The target is an exosome protein from the TACK group.

Target sequence: MMKMEISFIVHATEDYDKILNALKNTLGVETRRFSRRDLSGHYGNPLIYCKINLDSRESNTVLTRIRDRLDPIDLQFLKQSIDEYYDRNSLYIRLDKQYLCKGQVKFVITDPIKIVVRNIKLDRLMKILFE

Starting nanobody, numbered sequentially along the chain: EVQLVESGGGLVQAGGSLRLSCAASGRTEYIGTMGWFRQAPGKERTFVARIAFMSEKTYYADSVKGRFTISRDNAKNTVYLQMNSLKPEDTAIYYCAARGFFSSSGGYDYWGQGTQVTVSS

Predicted starting complex, target first:
């Protein structure tokens, strides 16, 4: 069955509650189940590592919210290049925190909201994202 | 707004090795894929290898599979091409290229100036 893991780092200068509210309001994540782990960064600075595991129904909700917030041109390119995001029954995407706080979805490589969807066949994933 | 600088080219004997580097600078947080292309004298530029940043999958032209390895150093915004068992037909200018997640053409938007690789018999 499809499962999703969402994880991210909160830096000392960032607002933990604001990021969680963005996940709730933009992607429909029930955020009270987030685990948090306090860490020290490279220079001893405080960091918070946040993670949640979502079931198949919750995962479908998040994927459809992402789909609905990408414009048609971006969806077309995602469809054409899906193999760069999908490997061995898993989808890997990373979202910009600041755009998410604005209710928007934008892919980013640095300091992301990291999303990994596991145990999903490609044809099922293509139906969720592109139909 | 993204600049790519290649290094590591040179002259090497057949059977030898070289490691190319491509350092990216500028608005690099939105790069989704980086790769290497090459152009031999009198030939069209051709694909060599690429790495997708989200899945970390690597892709190779058939002519280089098993001999070349692309890798990435996230901390340095740098992509490498390790070239082993080099042959005279690998002689070319090697270009680094990059594109975003949602490139309109499906092609590469950013290109380096190239680095010469010459493989002697």
């Amino acid at each position: 069955m499809m499962k999703m893991e969402i994880s991210f780092i909160v830096h000392a200068t960032e607002d933990y509650d604001k990021i969680l509210n963005a996940l709730k309001n933009t992607l429909g994540v029930e955020t009270r189940r987030f685990s948090r782990r306090d860490l020290s960064g490279h220079y001893g600075n405080p960091l918070i590592y946040c993670k949640i595991n979502l079931d198949s129904r919750e995962s479908n909700t998040v994927l459809t919210r992402i789909r609905d917030r990408l414009d048609p041109i971006d969806l077309q390119f995602l469809k054409q290049s899906i193999d760069e995001y999908y490997d061995r029954n898993s989808l890997y995407i990373r979202l910009d925190k600041q755009y998410l706080c604005k209710g928007q979805v934008k892919f980013v490589i640095t300091d992301p909201i990291k999303i990994v969807v596991r145990n999903i066949k490609l044809d099922r994933l293509m139906k969720i994202l592109f139909e | 707004e993204v600049q790519l600088v290649e290094s590591g080219g040179g002259l090497v004997q057949a059977g030898g090795s070289l490691r190319l580097s491509c350092a990216a600078s500028g608005r690099t947080e939105y790069i989704g894929t980086m790769g290497w292309f090459r152009q031999a004298p009198g030939k069209e530029r051709t694909f060599v290898a690429r790495i997708a940043f989200m899945s970390e999958k690597t892709y190779y032209a058939d002519s280089v599979k098993g001999r070349f390895t692309i890798s990435r150093d996230n901390a340095k915004n740098t992509v490498y091409l390790q070239m082993n068992s080099l042959k005279p037909e690998d002689t070319a200018i090697y270009y680094c290229a990059a594109r975003g997640f949602f490139s309109s053409s499906g092609g590469y938007d950013y290109w380096g100036q190239g680095t010469q690789v010459t493989v002697s018999s």

Every structure and outcome here comes from computation, and none has been measured.

What happens when the binder's Phe53 goes to Asn and Phe102 to Leu?

Result: Predicted affinity falls sharply. In the starting design, Phe53 in CDR2 rests on target Ile109, and Phe102 in CDR3 lies against target Asp74, Phe77 and Phe107. The mutant cannot be placed reliably, so lost aromatic packing is only a plausible cause. The starting sequence remains the working design.

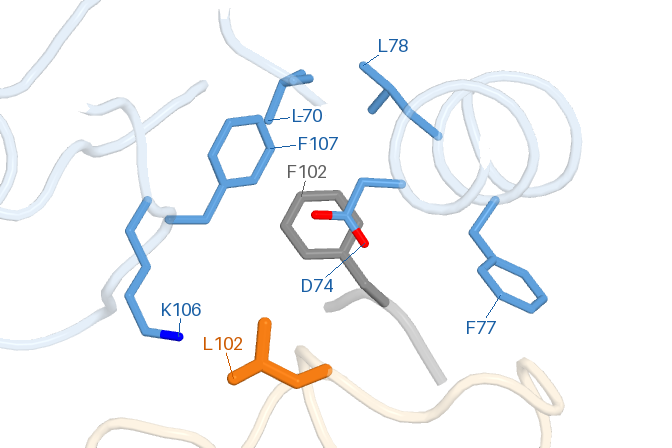
Phe102 to Leu laid onto the earlier pose, with the old side chain gray, the new one orange, and target residues including Asp74, Phe77 and Phe107 blue. The close-ups each come from a single predicted structure, whose polar contacts are dashed; the text follows the consensus of the predictions, so the two can differ.

How does the binder fare with Tyr30 to Pro and Met54 to Phe?

Result: The pair is predicted to be very damaging. Tyr30 in CDR1 hydrogen-bonds to target Asp96 and touches Lys106 and Val108, while Met54 in CDR2 nestles among target Tyr85, Ile93, Arg94 and Phe107. The new contacts are uncertain, but proline has no hydroxyl to offer, and a rigid ring may not fit where flexible methionine does.

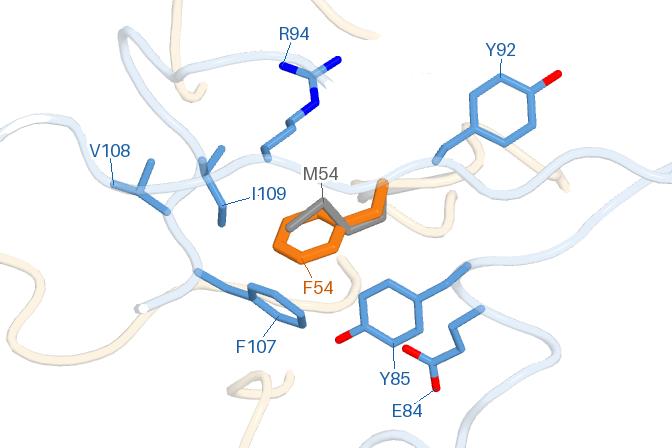
Met54 to Phe, beside target Tyr85, Arg94 and Phe107.

What about Ser55 to Thr in CDR2, with Ser104 to Lys in CDR3?

Result: Predicted affinity rises, and this mutant becomes the working design. Thr55 gives up serine's backbone-to-backbone bond with target Glu84 but keeps the side-chain bond to that backbone, and it leans on Glu84 as well as Tyr85. Ser104 touched target Phe77, whereas Lys104 has no lasting partner.

Elsewhere, binder Lys57 gains a hydrogen bond to the backbone of target Tyr86, and binder Tyr59 and Phe101 reach target Glu84 and Ile109, respectively. Binder Arg50 loses its salt bridge to target Asp83. Threonine's extra methyl may snug up the fit, though either mutation could be responsible.

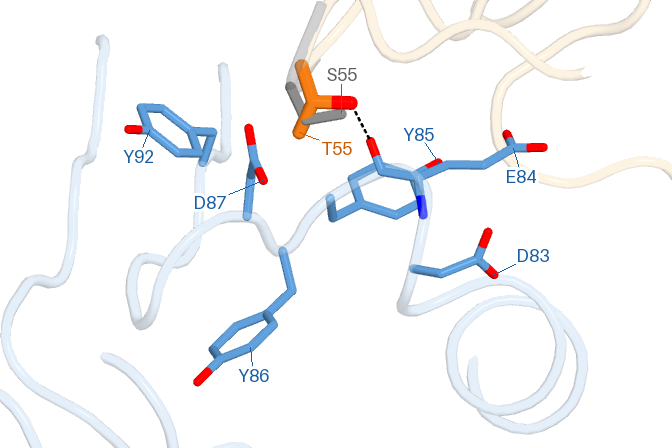
Ser55 to Thr, beside target Glu84, Tyr85 and Tyr86.

What do Met54 to Ala and Phe101 to Leu do to the binder?

Result: Predicted affinity is far lower. Ala54 keeps target Tyr85 but no longer reaches Ile93, Arg94 or Phe107. In CDR3, Leu101 holds on to target Phe107 and Val108 but loses Tyr85 and Ile109. Both smaller side chains probably leave this largely hydrophobic patch underfilled.

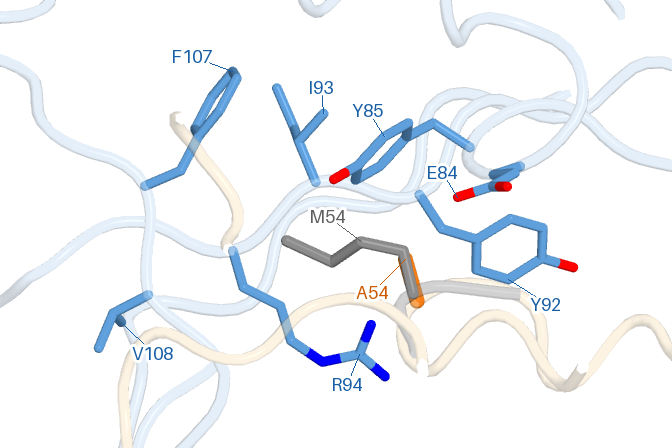
Met54 to Ala, with target Tyr85, Ile93, Arg94 and Phe107.

Suppose the binder takes Glu29 to Ile and Met54 to Glu?

Result: This is predicted to diminish binding greatly. Glu29 in CDR1 touches target Val108 and pairs backbone to backbone with Ile109. No dependable arrangement emerges for the mutant, but putting a charge into methionine's mostly nonpolar surroundings is probably costly, even with target Arg94 nearby.

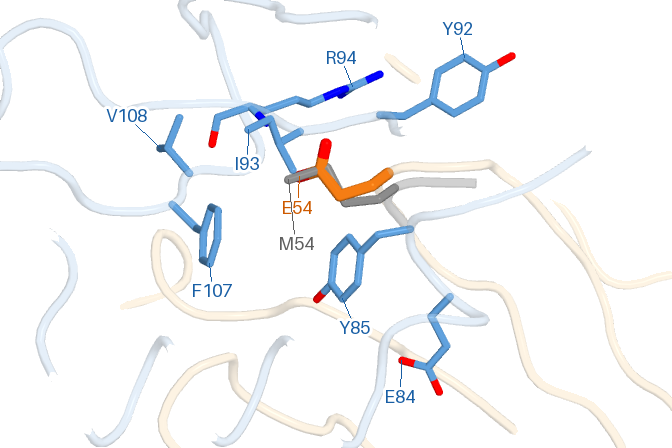
Met54 to Glu, with target Tyr85, Arg94 and Phe107.

How do the binder mutations Met54 to Asp and Phe101 to Trp play out?

Result: Predicted affinity decreases steeply. Met54 and Phe101 both press on target Tyr85 and Phe107, and where their replacements would sit is unresolved. Aspartate is short and charged, and tryptophan may be too bulky for the space phenylalanine fills.

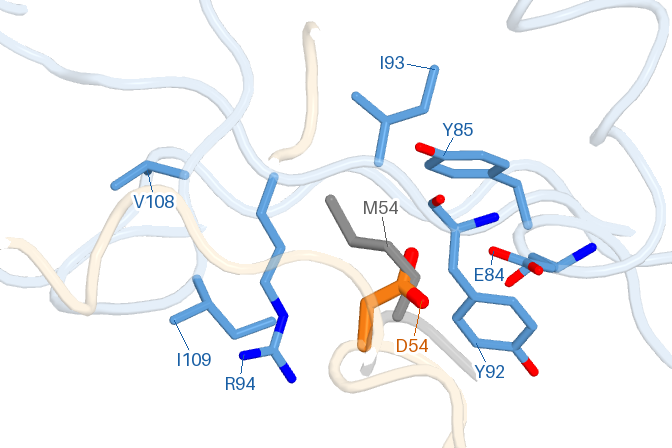
Met54 to Asp laid onto the earlier pose, near target Tyr85, Ile93 and Arg94.

What follows from Ile31 to Thr in CDR1 and Thr55 to Val in CDR2?

Result: Predicted affinity falls. Residue 31 only grazes target Ile109 in either form. Val55 adds packing on target Asp87 and Tyr92, but without a hydroxyl it bonds to the Glu84 backbone through its own backbone instead. Binder Lys57 loses its hydrogen bonds to the backbone of target Asp83 and Tyr86, and binder Tyr59 loses its bond to the Asp83 side chain. These losses may outweigh new salt bridges from binder Arg50 and Glu56 to target Asp83 and Arg94, respectively.

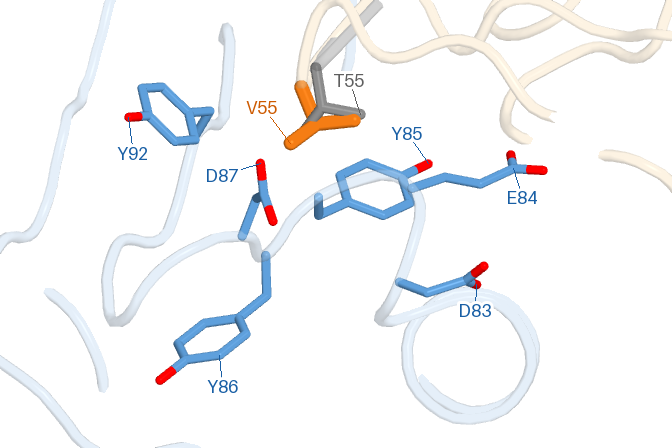
Thr55 to Val, with target Glu84, Asp87 and Tyr92.

Where do Thr33 to Val in CDR1 and Gly100 to Arg in CDR3 lead?

Result: The pair is predicted to boost binding, and both mutations join the working design. Thr33 hydrogen-bonded to target Glu84, which Val33 merely brushes, and neither glycine nor arginine at 100 stays in touch with the target. The contacts do not explain the gain.

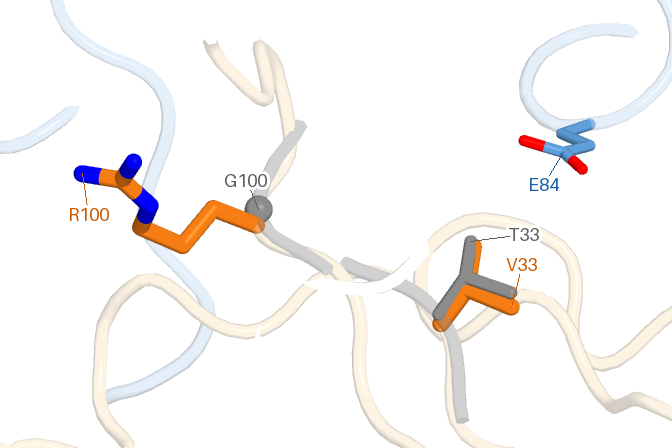
Thr33 to Val and Gly100 to Arg, shown with target Glu84.

What if CDR3 takes Phe102 to Gly and Ser103 to Leu?

Result: Predicted affinity is much lower. In the working design, Phe102 now sits against target Leu70, Asp74, Leu78 and Phe107, while binder Ser103 skims target Phe77. The mutant's placement is uncertain, but glycine removes the whole ring and may loosen the loop, which a neighboring leucine apparently cannot make up for.

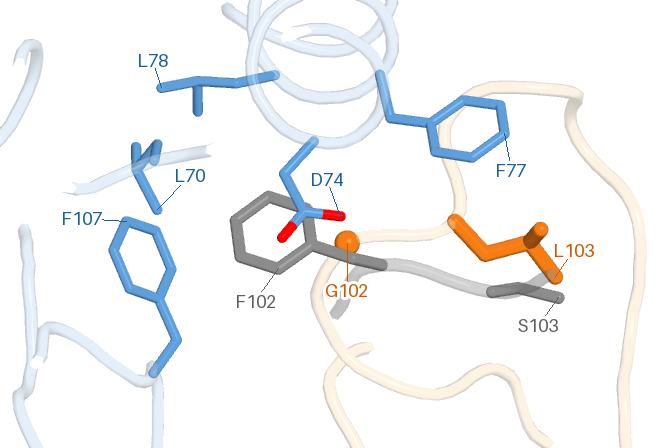
Phe102 to Gly and Ser103 to Leu laid onto the earlier pose, near target Leu70, Phe77 and Phe107.

How does the design respond to Arg50 to Ile and Tyr59 to Trp, both in CDR2?

Result: Predicted affinity falls a long way. Arg50 forms a salt bridge with target Glu84, and Tyr59 hydrogen-bonds to the side chain and backbone of target Asp83. The mutant yields no trustworthy complex, but it lacks the positive charge and hydroxyl that seem to suit this acidic pair.

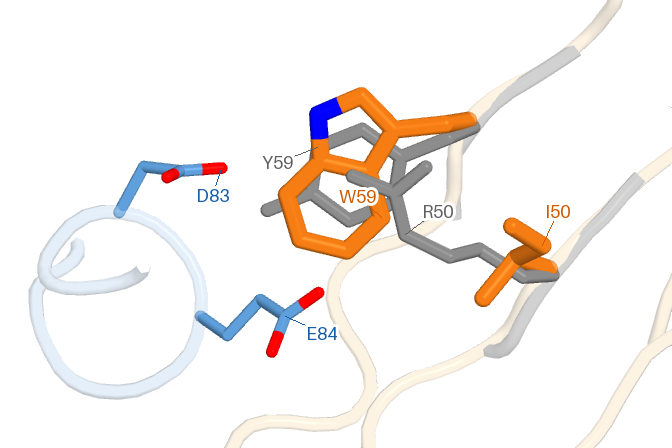
Arg50 to Ile and Tyr59 to Trp laid onto the earlier pose, by target Asp83 and Glu84.

And Tyr30 to Val with Met54 to Tyr in the binder?

Result: These are predicted to be severely damaging. With no clear binding position to inspect, the reasons are tentative. Valine cannot reproduce the hydrogen bond from Tyr30 to target Asp96, and tyrosine may crowd methionine's niche beside target Tyr85 and Ile93.

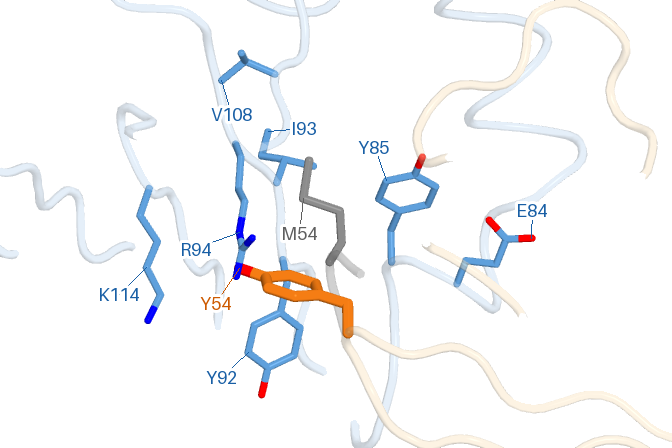
Met54 to Tyr, with target Tyr85, Ile93 and Arg94.

What comes of the binder mutations Val33 to Thr and Phe101 to Pro?

Result: Predicted affinity decreases greatly. Val33 hardly meets target Glu84, whereas Phe101 spans target Tyr85, Phe107, Val108 and Ile109. The mutant's contacts are unresolved. Since earlier working designs carried Thr33, suspicion falls mainly on proline, which removes the aromatic ring and constrains the backbone.

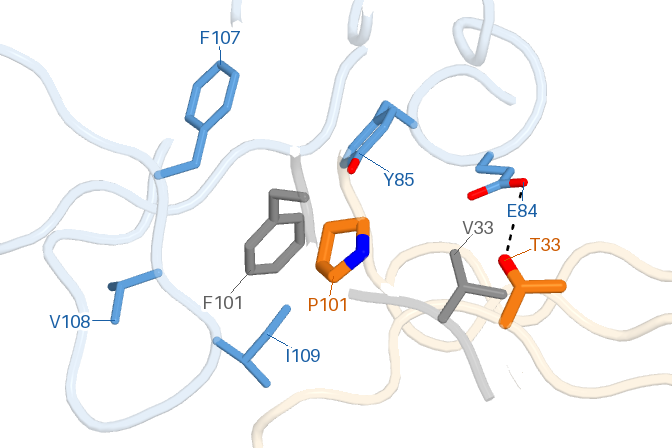
Val33 to Thr and Phe101 to Pro, with target Glu84, Tyr85 and Phe107.

What is the effect of Ala52 to Leu and Tyr59 to Arg in CDR2?

Result: Predicted affinity is far lower. Leu52 touches target Glu84 as alanine did, but Arg59 keeps none of tyrosine's hold on target Asp83 and Glu84. Glu84 also loses its salt bridge with binder Arg50 and its hydrogen bond with binder Thr55, perhaps through crowding by leucine. Adding a positive charge near these acids seems not to be enough.

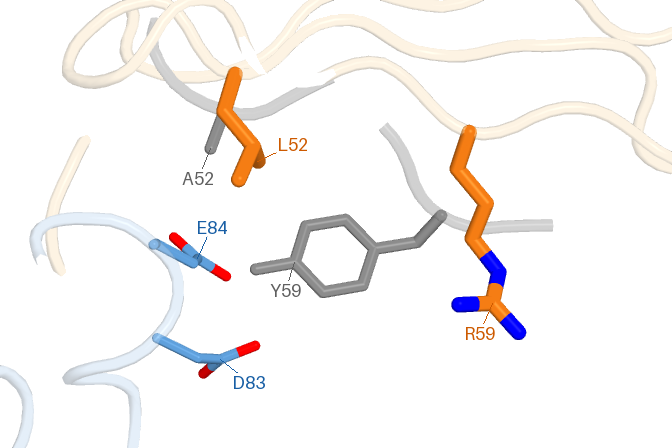
Ala52 to Leu and Tyr59 to Arg, with target Asp83 and Glu84.

How about Thr55 to Tyr in CDR2 and Gly106 to Ser in CDR3?

Result: The mutations are predicted to diminish binding. Tyr55 trades threonine's hydrogen bond to the backbone of target Glu84 for bonds to the backbone of Asp83 and Tyr86. Binder Lys57 loses its bonds to those same residues, suggesting competition, and binder Met54 slips off target Phe107. Binder residue 106 has no stable contact before or after.

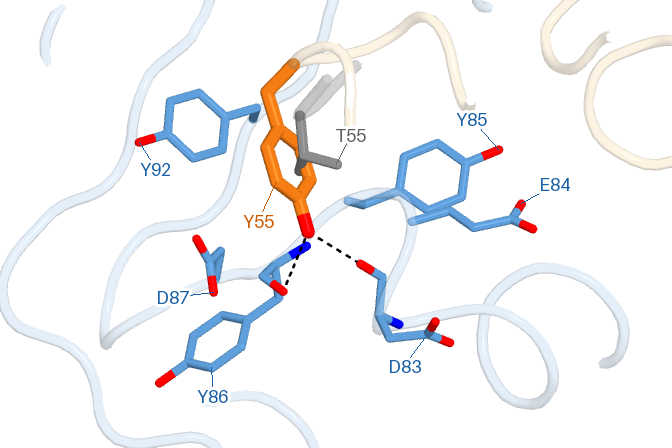
Thr55 to Tyr, with target Asp83, Glu84 and Tyr86.

What happens with Tyr30 to Met and Phe102 to Arg in the binder?

Result: Predicted affinity falls steeply. The mutant has no convincing placement. Methionine would forfeit tyrosine's hydrogen bond to target Asp96, and arginine, though it could pair with target Asp74, seems a poor match for the greasy Leu70, Leu78 and Phe107 around it.

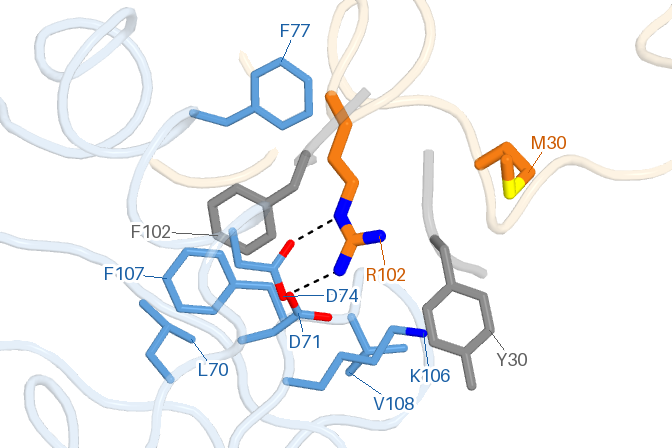
Tyr30 to Met and Phe102 to Arg, with target Leu70, Asp74, Phe107 and Val108.

What do Met54 to Trp and Tyr59 to Gly in CDR2 bring?

Result: They are predicted to be highly damaging. The new geometry is unclear, but tryptophan may overfill methionine's site by target Tyr85 and Ile93, while glycine strips away the side chain that engages target Asp83 and Glu84.

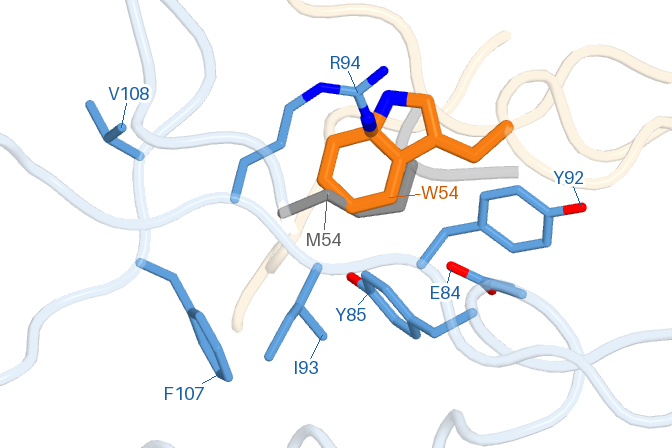
Met54 to Trp, with target Tyr85, Ile93 and Phe107.

The best design overall carries Thr33 to Val, Ser55 to Thr, Gly100 to Arg and Ser104 to Lys. Its predicted affinity is far higher than that of the starting nanobody, and its interface is modelled with confidence.

Final sequence: EVQLVESGGGLVQAGGSLRLSCAASGRTEYIGVMGWFRQAPGKERTFVARIAFMTEKTYYADSVKGRFTISRDNAKNTVYLQMNSLKPEDTAIYYCAARRFFSKSGGYDYWGQGTQVTVSS

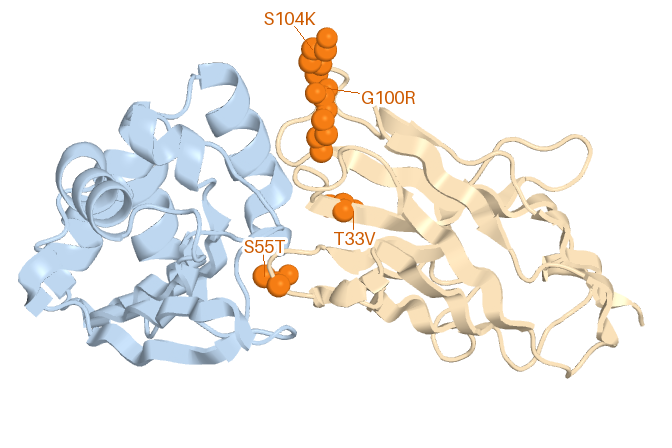
The final complex, with the target pale blue, the binder pale orange and the side chains that differ from the start as orange spheres.

So what does this target want from a binder? The predictions favor a hydrophobic center of Met54, Phe101 and Phe102, all touching target Phe107, with Tyr30 and Phe53 adding aromatic packing on target Val108 and Ile109. Every mutant that makes binder position 54 small, acidic or aromatic has far lower predicted affinity. Mutations always come in pairs here, however, so each position's preference is an inference.

Around target Asp83 and Glu84, the predictions favor well-placed polar groups on the binder: Arg50 and Arg99 for salt bridges, Lys57 and Tyr59 for hydrogen bonds, a compact hydroxyl-bearing Thr55 and a small Ala52. They also favor the design carrying Val33, Arg100 and Lys104, although these residues have little direct contact with the target. The changes to avoid are shrinking, enlarging or charging the hydrophobic center, and adding packing at the expense of the polar network beside it.